Editing a nanobody against a bacterial GTP-binding protein

A glutamate on one of the target's helices sits at the heart of this site, where the starting nanobody meets it with hydrogen bonds and an aromatic ring. The target is a bacterial GTP-binding protein, or possibly one domain of it. All structures and changes in binding described here are predictions, and none has been measured.

Target sequence: MTLEKHDLVHEFPEYRERIHTLKTQDAHFARLFAEYHELDHEIRRVEQELETPSDAVVEQLKQRRVRLKDELYRLLQAA

Starting nanobody: QVQLQESGGGLVQAGGSLRLSCAVSGITEPITFEYWYRQAPGKQRELVAIILINDDALYADSAKGRFTISRDNTKNTVYLQMDNLKPEDTAVYYCNATTREGSYWGQGTQVTVSS

Predicted structure:
Amino acid sequence: MTLEKHDLVHEFPEYRERIHTLKTQDAHFARLFAEYHELDHEIRRVEQELETPSDAVVEQLKQRRVRLKDELYRLLQAA
Amino acid sequence: QVQLQESGGGLVQAGGSLRLSCAVSGITEPITFEYWYRQAPGKQRELVAIILINDDALYADSAKGRFTISRDNTKNTVYLQMDNLKPEDTAVYYCNATTREGSYWGQGTQVTVSS
């Protein structure tokens, strides 16, 4: 089974250039961007390691990923 | 070379406590996530606890209220304090840590809880 990747550029293709700009020029955005992608990668890795798809810890990680994505989106809109 | 070494396992009676340690050495990049997993014979491996880079902790339902994950950043060591142990906690406990370069596992430490 292919686990879905939540890459920010693919989520918000209309902001591709702005993402690259903010990632290099805004330390706050860069930290959140890195945290989001590291968390997304780890969720996919952990789900591949587990046989229990509704694990409560994984669900907590996914909720954190949603919160990071929402904040990154707000920053992209305001730029 | 990155190495993880678990310690602190052993035989304990139900209701007792154990403190597991995971010492990490050979790290050349920051650790982003650290985990405790466990696996009992004949059962699937399960995630017990995670500690995040900001020291937020998340727990499986089976561990909440009884287990506490913590970290000493000066020693690159993660701990799992296990209280009120039950026979169903019997398993090999594994430490897992991740960096941008990869994911690293210890060899595991046996925890046996007798009634």

Numbering is sequential along each chain, with no antibody scheme. The central glutamate is target Glu42, flanked by Glu38, Leu39, Arg45 and Val46 and approached by the binder's CDR1 and CDR3. CDR2 faces another helical stretch, which carries target Val57, Gln60, Leu61 and Arg64. Every edit is in the binder, and each design is compared with the parent, the best sequence so far.

Design 1, p.Leu52Tyr, comes out behind in the prediction. In the parent, this CDR2 leucine rests against target Arg64. The variant has no reliable pose, so its contacts are unknown, but a rigid aromatic ring may fit here less easily than an aliphatic chain.

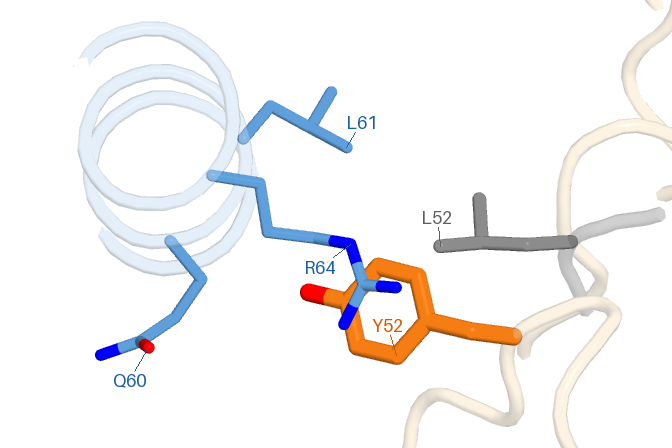
The p.Leu52Tyr edit with target Gln60, Leu61 and Arg64, showing the old side chain in gray, the new one in orange and target residues in blue. Throughout, dashed lines are the polar contacts of just the one model drawn; some don't hold up in repeat predictions, and the text doesn't count them.

Design 2, p.Phe33Tyr/p.Asp56Gly/p.Leu58Phe, is predicted to diminish binding. In the parent, Phe33 of CDR1 lies against target Glu38, Leu39 and Glu42, while in CDR2 Asp56 forms a salt bridge with target Arg64 and Leu58 touches target Gln60 and Leu61. Glycine cannot make that bridge, and the other edits add bulk. With no dependable pose, their effects cannot be separated.

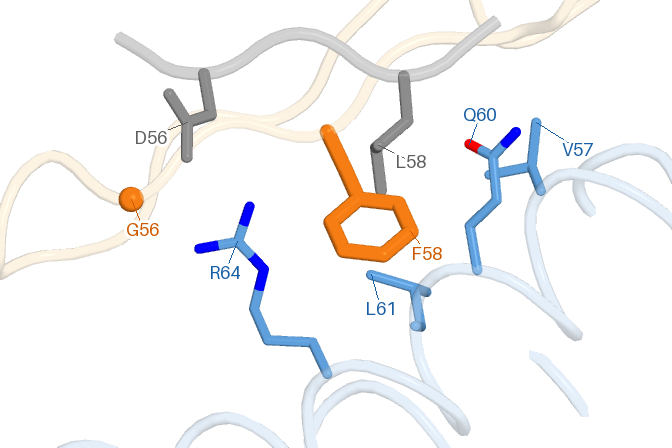
The p.Leu58Phe and p.Asp56Gly edits with target Val57, Gln60, Leu61 and Arg64.

Design 3, p.Asn54Thr, leaves predicted affinity about level. The CDR2 asparagine only grazes target Arg64, whereas threonine settles against target Glu35. Binder Tyr35 meanwhile loses touch with target Val46, which may offset the gain. The parent stays.

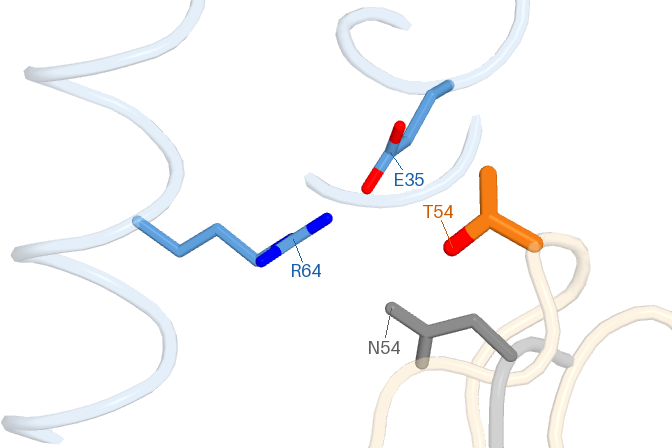
The p.Asn54Thr edit with target Glu35 and Arg64.

For design 4, p.Ile50Pro/p.Asn54Asp, predicted affinity is lower. Ile50 of CDR2 covers target Val57 and Leu61 in the parent. Proline could disturb the backbone beneath this hydrophobic contact, and aspartate at 54 brings a charge that might suit target Arg64 but repel target Glu35. The pose is too uncertain to tell.

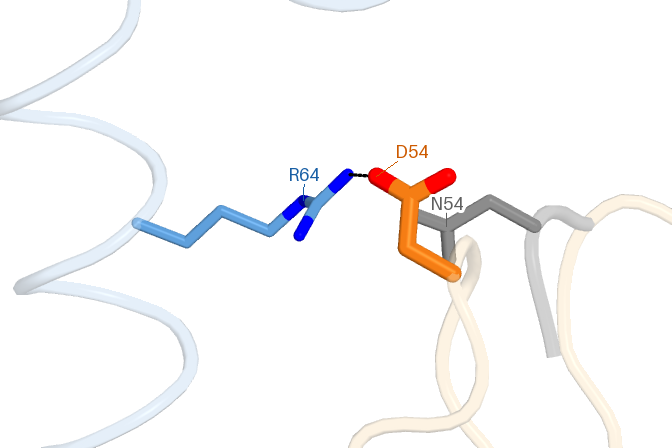
The p.Asn54Asp edit with target Arg64.

Design 5, p.Leu52Met/p.Asn54Lys/p.Ser103Glu, is predicted to be harmful. The parent's Leu52 and Asn54 lie by target Arg64, and Ser103 of CDR3 hydrogen-bonds to target Arg45. Lysine might be repelled by Arg64, while glutamate could pair with Arg45 but also approaches target Glu49. No trustworthy pose emerges, and no single edit can be blamed.

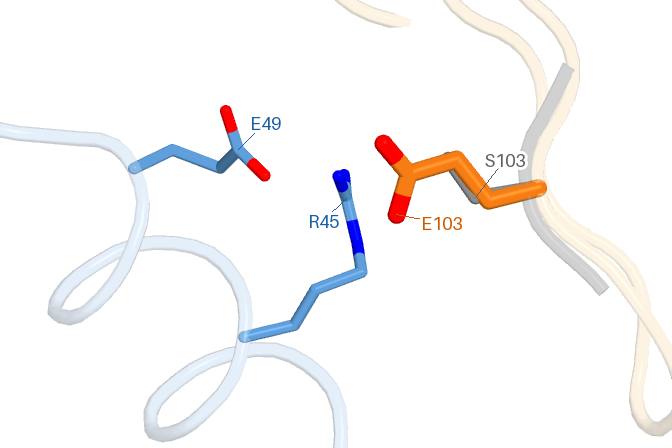
The p.Ser103Glu edit, laid onto the parent's pose, with target Arg45 and Glu49.

With design 6, p.Tyr35Glu, predicted affinity decreases. Binder Tyr35, in CDR1, hydrogen-bonds to target Glu42 and leans on target Val46. The variant's placement is uncertain, but the likely cost is twofold: the ring is gone, and a hydrogen-bond donor gives way to a negative charge facing another negative charge.

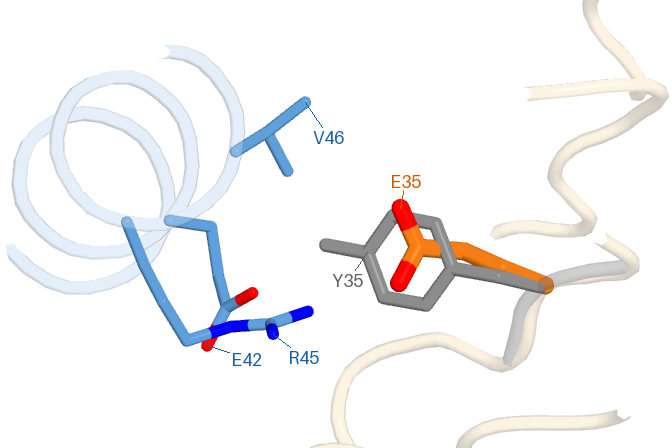
The p.Tyr35Glu edit, laid onto the parent's pose, with target Glu42, Arg45 and Val46.

Design 7, p.Leu58Ile, is predicted to be harmless but no real help. Isoleucine touches target Gln60 and Leu61 just as leucine does, though the pose shifts. Binder Arg100 reaches target His41, while binder Tyr35 leaves target Val46 and the backbone of binder Tyr59 loses its hydrogen bond to target Gln60. These changes appear to cancel, and the edit is not kept.

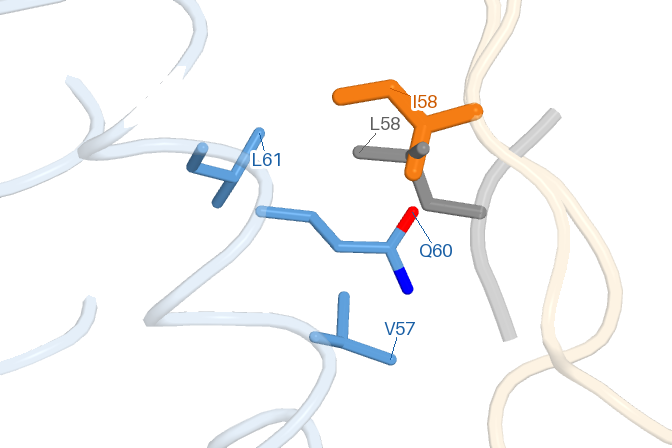
The p.Leu58Ile edit with target Val57, Gln60 and Leu61.

Design 8, p.Glu101Arg/p.Ser103Gln, falls behind in the prediction. Glu101 of CDR3 has no steady target contact in the parent, and glutamine could in principle inherit the hydrogen bond from Ser103 to target Arg45. The charge reversal may unsettle the loop, but without a reliable pose the contacts offer no explanation.

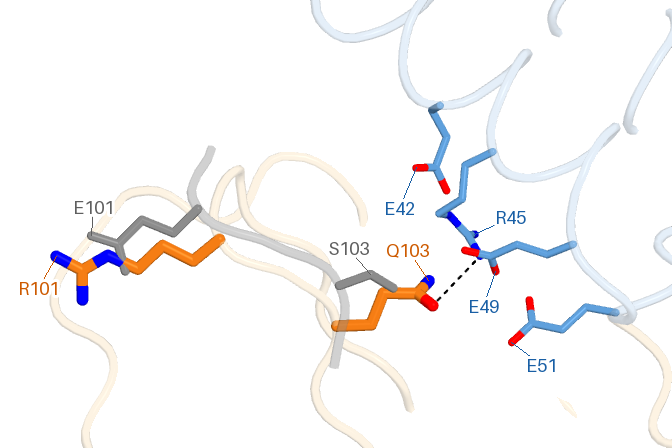
The p.Ser103Gln and p.Glu101Arg edits with target Glu42, Arg45, Glu49 and Glu51.

Predicted affinity is also lower for design 9, p.Phe33Leu/p.Tyr59Asp. Leucine removes the flat ring that spans target Glu38, Leu39 and Glu42. Tyr59 of CDR2 bonds to target Gln60 through its backbone, which aspartate retains, though the tyrosine ring may help hold that backbone in place. The pose is unresolved, and either edit could be responsible.

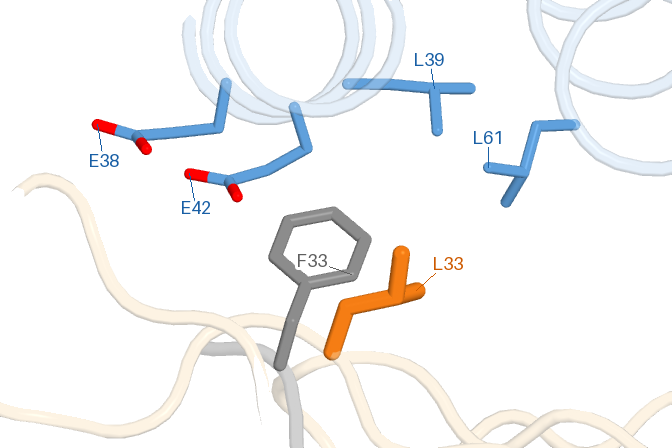
The p.Phe33Leu edit with target Glu38, Leu39, Glu42 and Leu61.

Design 10, p.Asn54Thr/p.Leu58Ala/p.Ser103Gln, comes out ahead in the prediction. Thr54 brushes target Glu35 and Arg64. Ala58 keeps the contact with target Gln60 and trades Leu61 for Val57, while Gln103 preserves the hydrogen bond and packing with target Arg45. Binder Tyr35 gains a hydrogen bond to that arginine, and binder Ile50 loses target Val57. A smaller residue at 58 may let the surfaces settle differently, but the credit belongs to the set, since Thr54 alone changes little and Gln103 also appears in design 8. This becomes the parent.

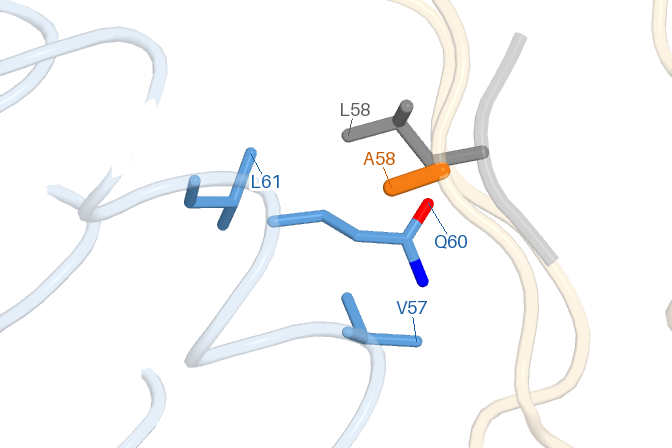
The p.Leu58Ala edit with target Val57, Gln60 and Leu61.

In design 11, p.Phe33Trp/p.Tyr59Leu, predicted affinity decreases sharply, and no credible pose remains. Tryptophan may be too large for the place of Phe33 against target Glu38, Leu39 and Glu42. However, Tyr59, whose backbone meets target Gln60, again loses its ring, so the cause is ambiguous.

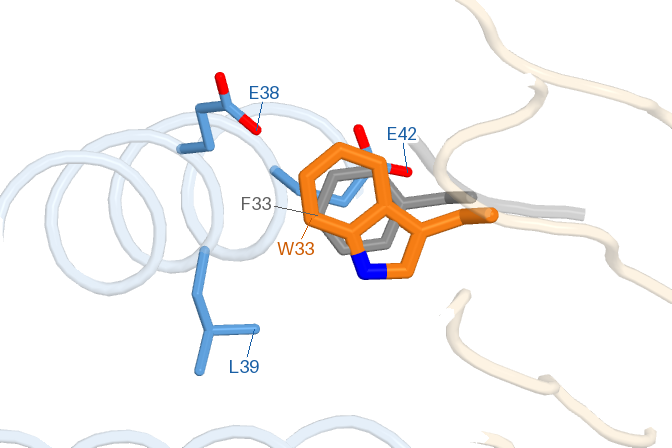
The p.Phe33Trp edit with target Glu38, Leu39 and Glu42.

Design 12, p.Ile50Phe, is predicted to diminish binding greatly. Ile50 sits against target Leu61 in this parent. Phenylalanine is also hydrophobic, so its size and shape are the likelier problem, although the variant cannot be placed well enough to show a clash.

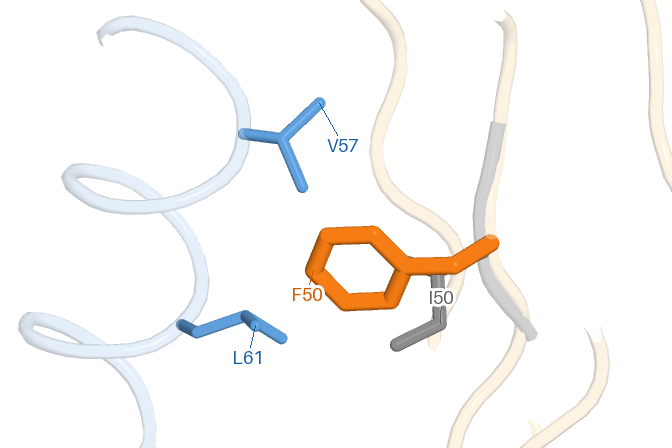
The p.Ile50Phe edit, laid onto the parent's pose, with target Val57 and Leu61.

Design 13, p.Ile53Arg, is predicted to boost binding. The CDR2 isoleucine makes no lasting target contact, whereas arginine reaches target Glu38 and forms a salt bridge. Binder Arg100 gives up its own bridge to that glutamate, suggesting that position 53 is the better place from which to supply the charge. Arg53 is carried forward.

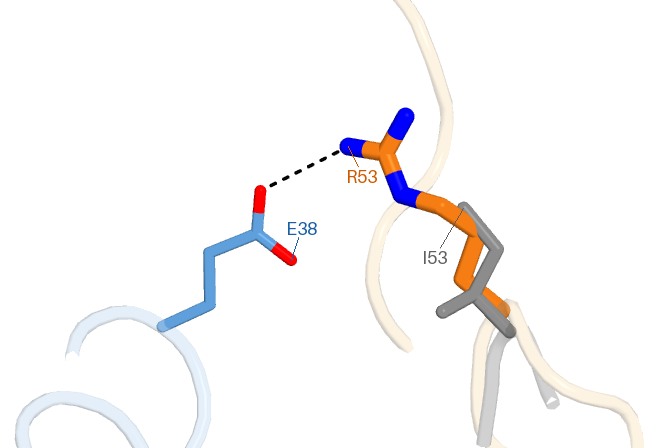
The p.Ile53Arg edit with target Glu38.

Design 14, p.Leu52Met/p.Asp56Ile, has lower predicted affinity. Leu52 only skims target Leu39, Leu61 and Arg64 in this parent. Methionine presses against Leu39, while binder Phe33 loses that contact. Ile56 touches target Glu35 and Arg64 but cannot keep the aspartate's salt bridge to Arg64. Losing the charge pair is a plausible cause, though it is not isolated.

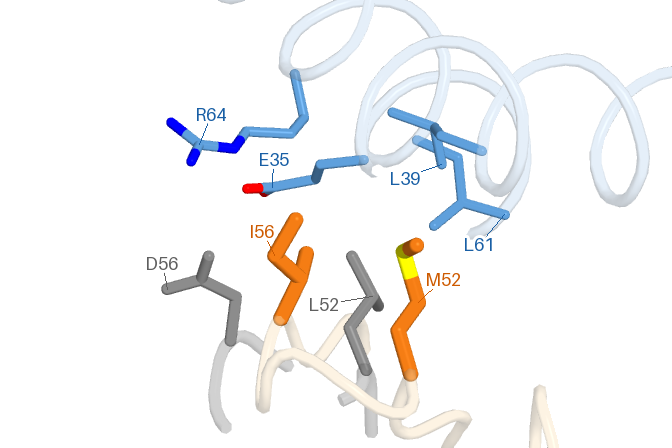
The p.Leu52Met and p.Asp56Ile edits with target Glu35, Leu39, Leu61 and Arg64.

Design 15, p.Thr99Ile, is predicted to be helpful. Neither side chain at this CDR3 position contacts the target steadily. The neighbouring Thr98, however, regains the hydrogen bond and packing with target Glu42 that it has in the starting design, so isoleucine may act indirectly by shaping the loop. Ile99 joins the parent.

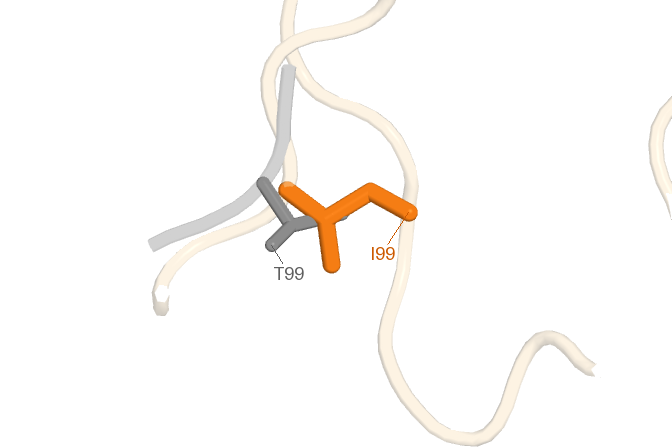
The p.Thr99Ile edit, with no target residue close enough to be drawn.

With design 16, p.Ile50Val/p.Leu52Met, predicted affinity increases. In the current parent, Ile50 touches target Val57 and Leu61, and Leu52 touches target Arg64. The shorter valine keeps only Val57, while methionine takes over Leu61 and still lies along Arg64. The edits may be complementary, one making room that the other fills, which would fit the lower predictions for Met52 alongside Ile50 in designs 5 and 14. Neither is tested alone, and both are kept.

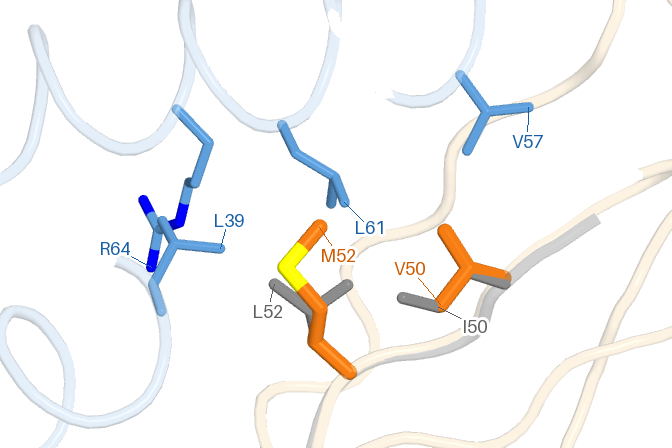
The p.Leu52Met and p.Ile50Val edits with target Leu39, Val57, Leu61 and Arg64.

Design 17, p.Arg53Lys, makes little difference to predicted affinity. Lysine keeps the salt bridge to target Glu38, although binder Thr32 loses contact with that residue. A positive charge on a long side chain seems to be what counts. The parent retains arginine.

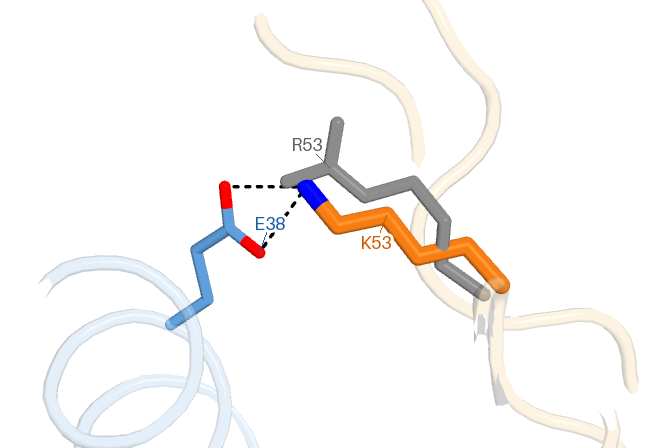
The p.Arg53Lys edit with target Glu38.

Design 18, p.Ala58Leu, comes out behind in the prediction. Alanine touches target Gln60, and the restored leucine adds target Leu61, so the contacts alone do not explain the loss. Leucine may crowd a surface that binder Met52 now also occupies. Ala58 stays.

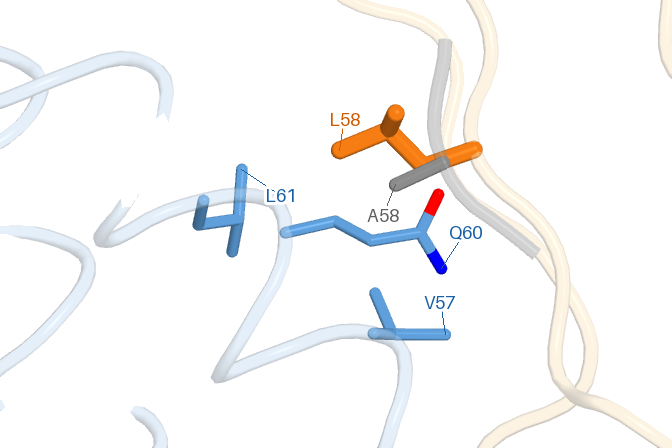
The p.Ala58Leu edit with target Val57, Gln60 and Leu61.

The best overall is design 16, which carries p.Ile50Val/p.Leu52Met/p.Ile53Arg/p.Asn54Thr/p.Leu58Ala/p.Thr99Ile/p.Ser103Gln. Its predicted affinity is far higher than that of the starting nanobody, with moderate confidence in the modelled interface.

Final nanobody: QVQLQESGGGLVQAGGSLRLSCAVSGITEPITFEYWYRQAPGKQRELVAVIMRTDDAAYADSAKGRFTISRDNTKNTVYLQMDNLKPEDTAVYYCNATIREGQYWGQGTQVTVSS

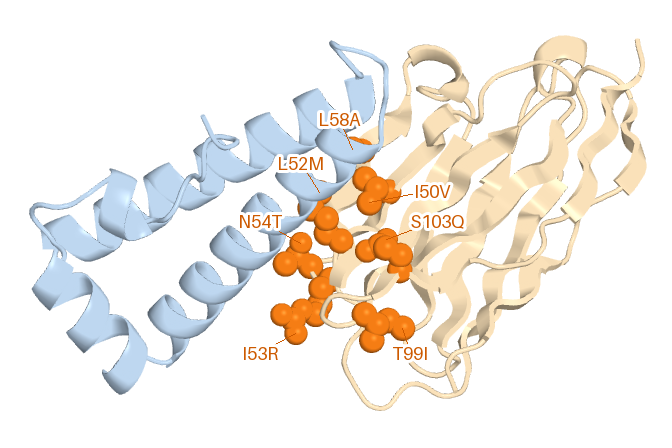
The whole final complex, with the target in pale blue, the binder in pale orange and the side chains that differ from the start as orange spheres.

Around target Glu42, the predictions favor hydrogen-bond donors, supplied by binder Tyr35 and Thr98, with Ile99 apparently supporting the loop and Phe33 lying across target Glu38, Leu39 and Glu42. They also favor matched charges: arginine or lysine at binder position 53 for target Glu38, and aspartate at 56 for target Arg64. A neutral polar side chain at binder 103, glutamine in the best design, serves target Arg45. The binder's framework contributes Gln44 against target Glu51 and Leu47 against target Val57.

Along target Val57, Gln60 and Leu61, the predictions favor compact or flexible nonpolar side chains, namely binder Val50 paired with Met52, and Ala58 beside the backbone hydrogen bond from Tyr59. They argue against aromatic rings at binder 50 or 52, glutamate at binder 35, and a return to leucine at 58. Replacing binder Phe33, Asp56 or Tyr59 also accompanies lower predicted affinity each time, though always together with other edits.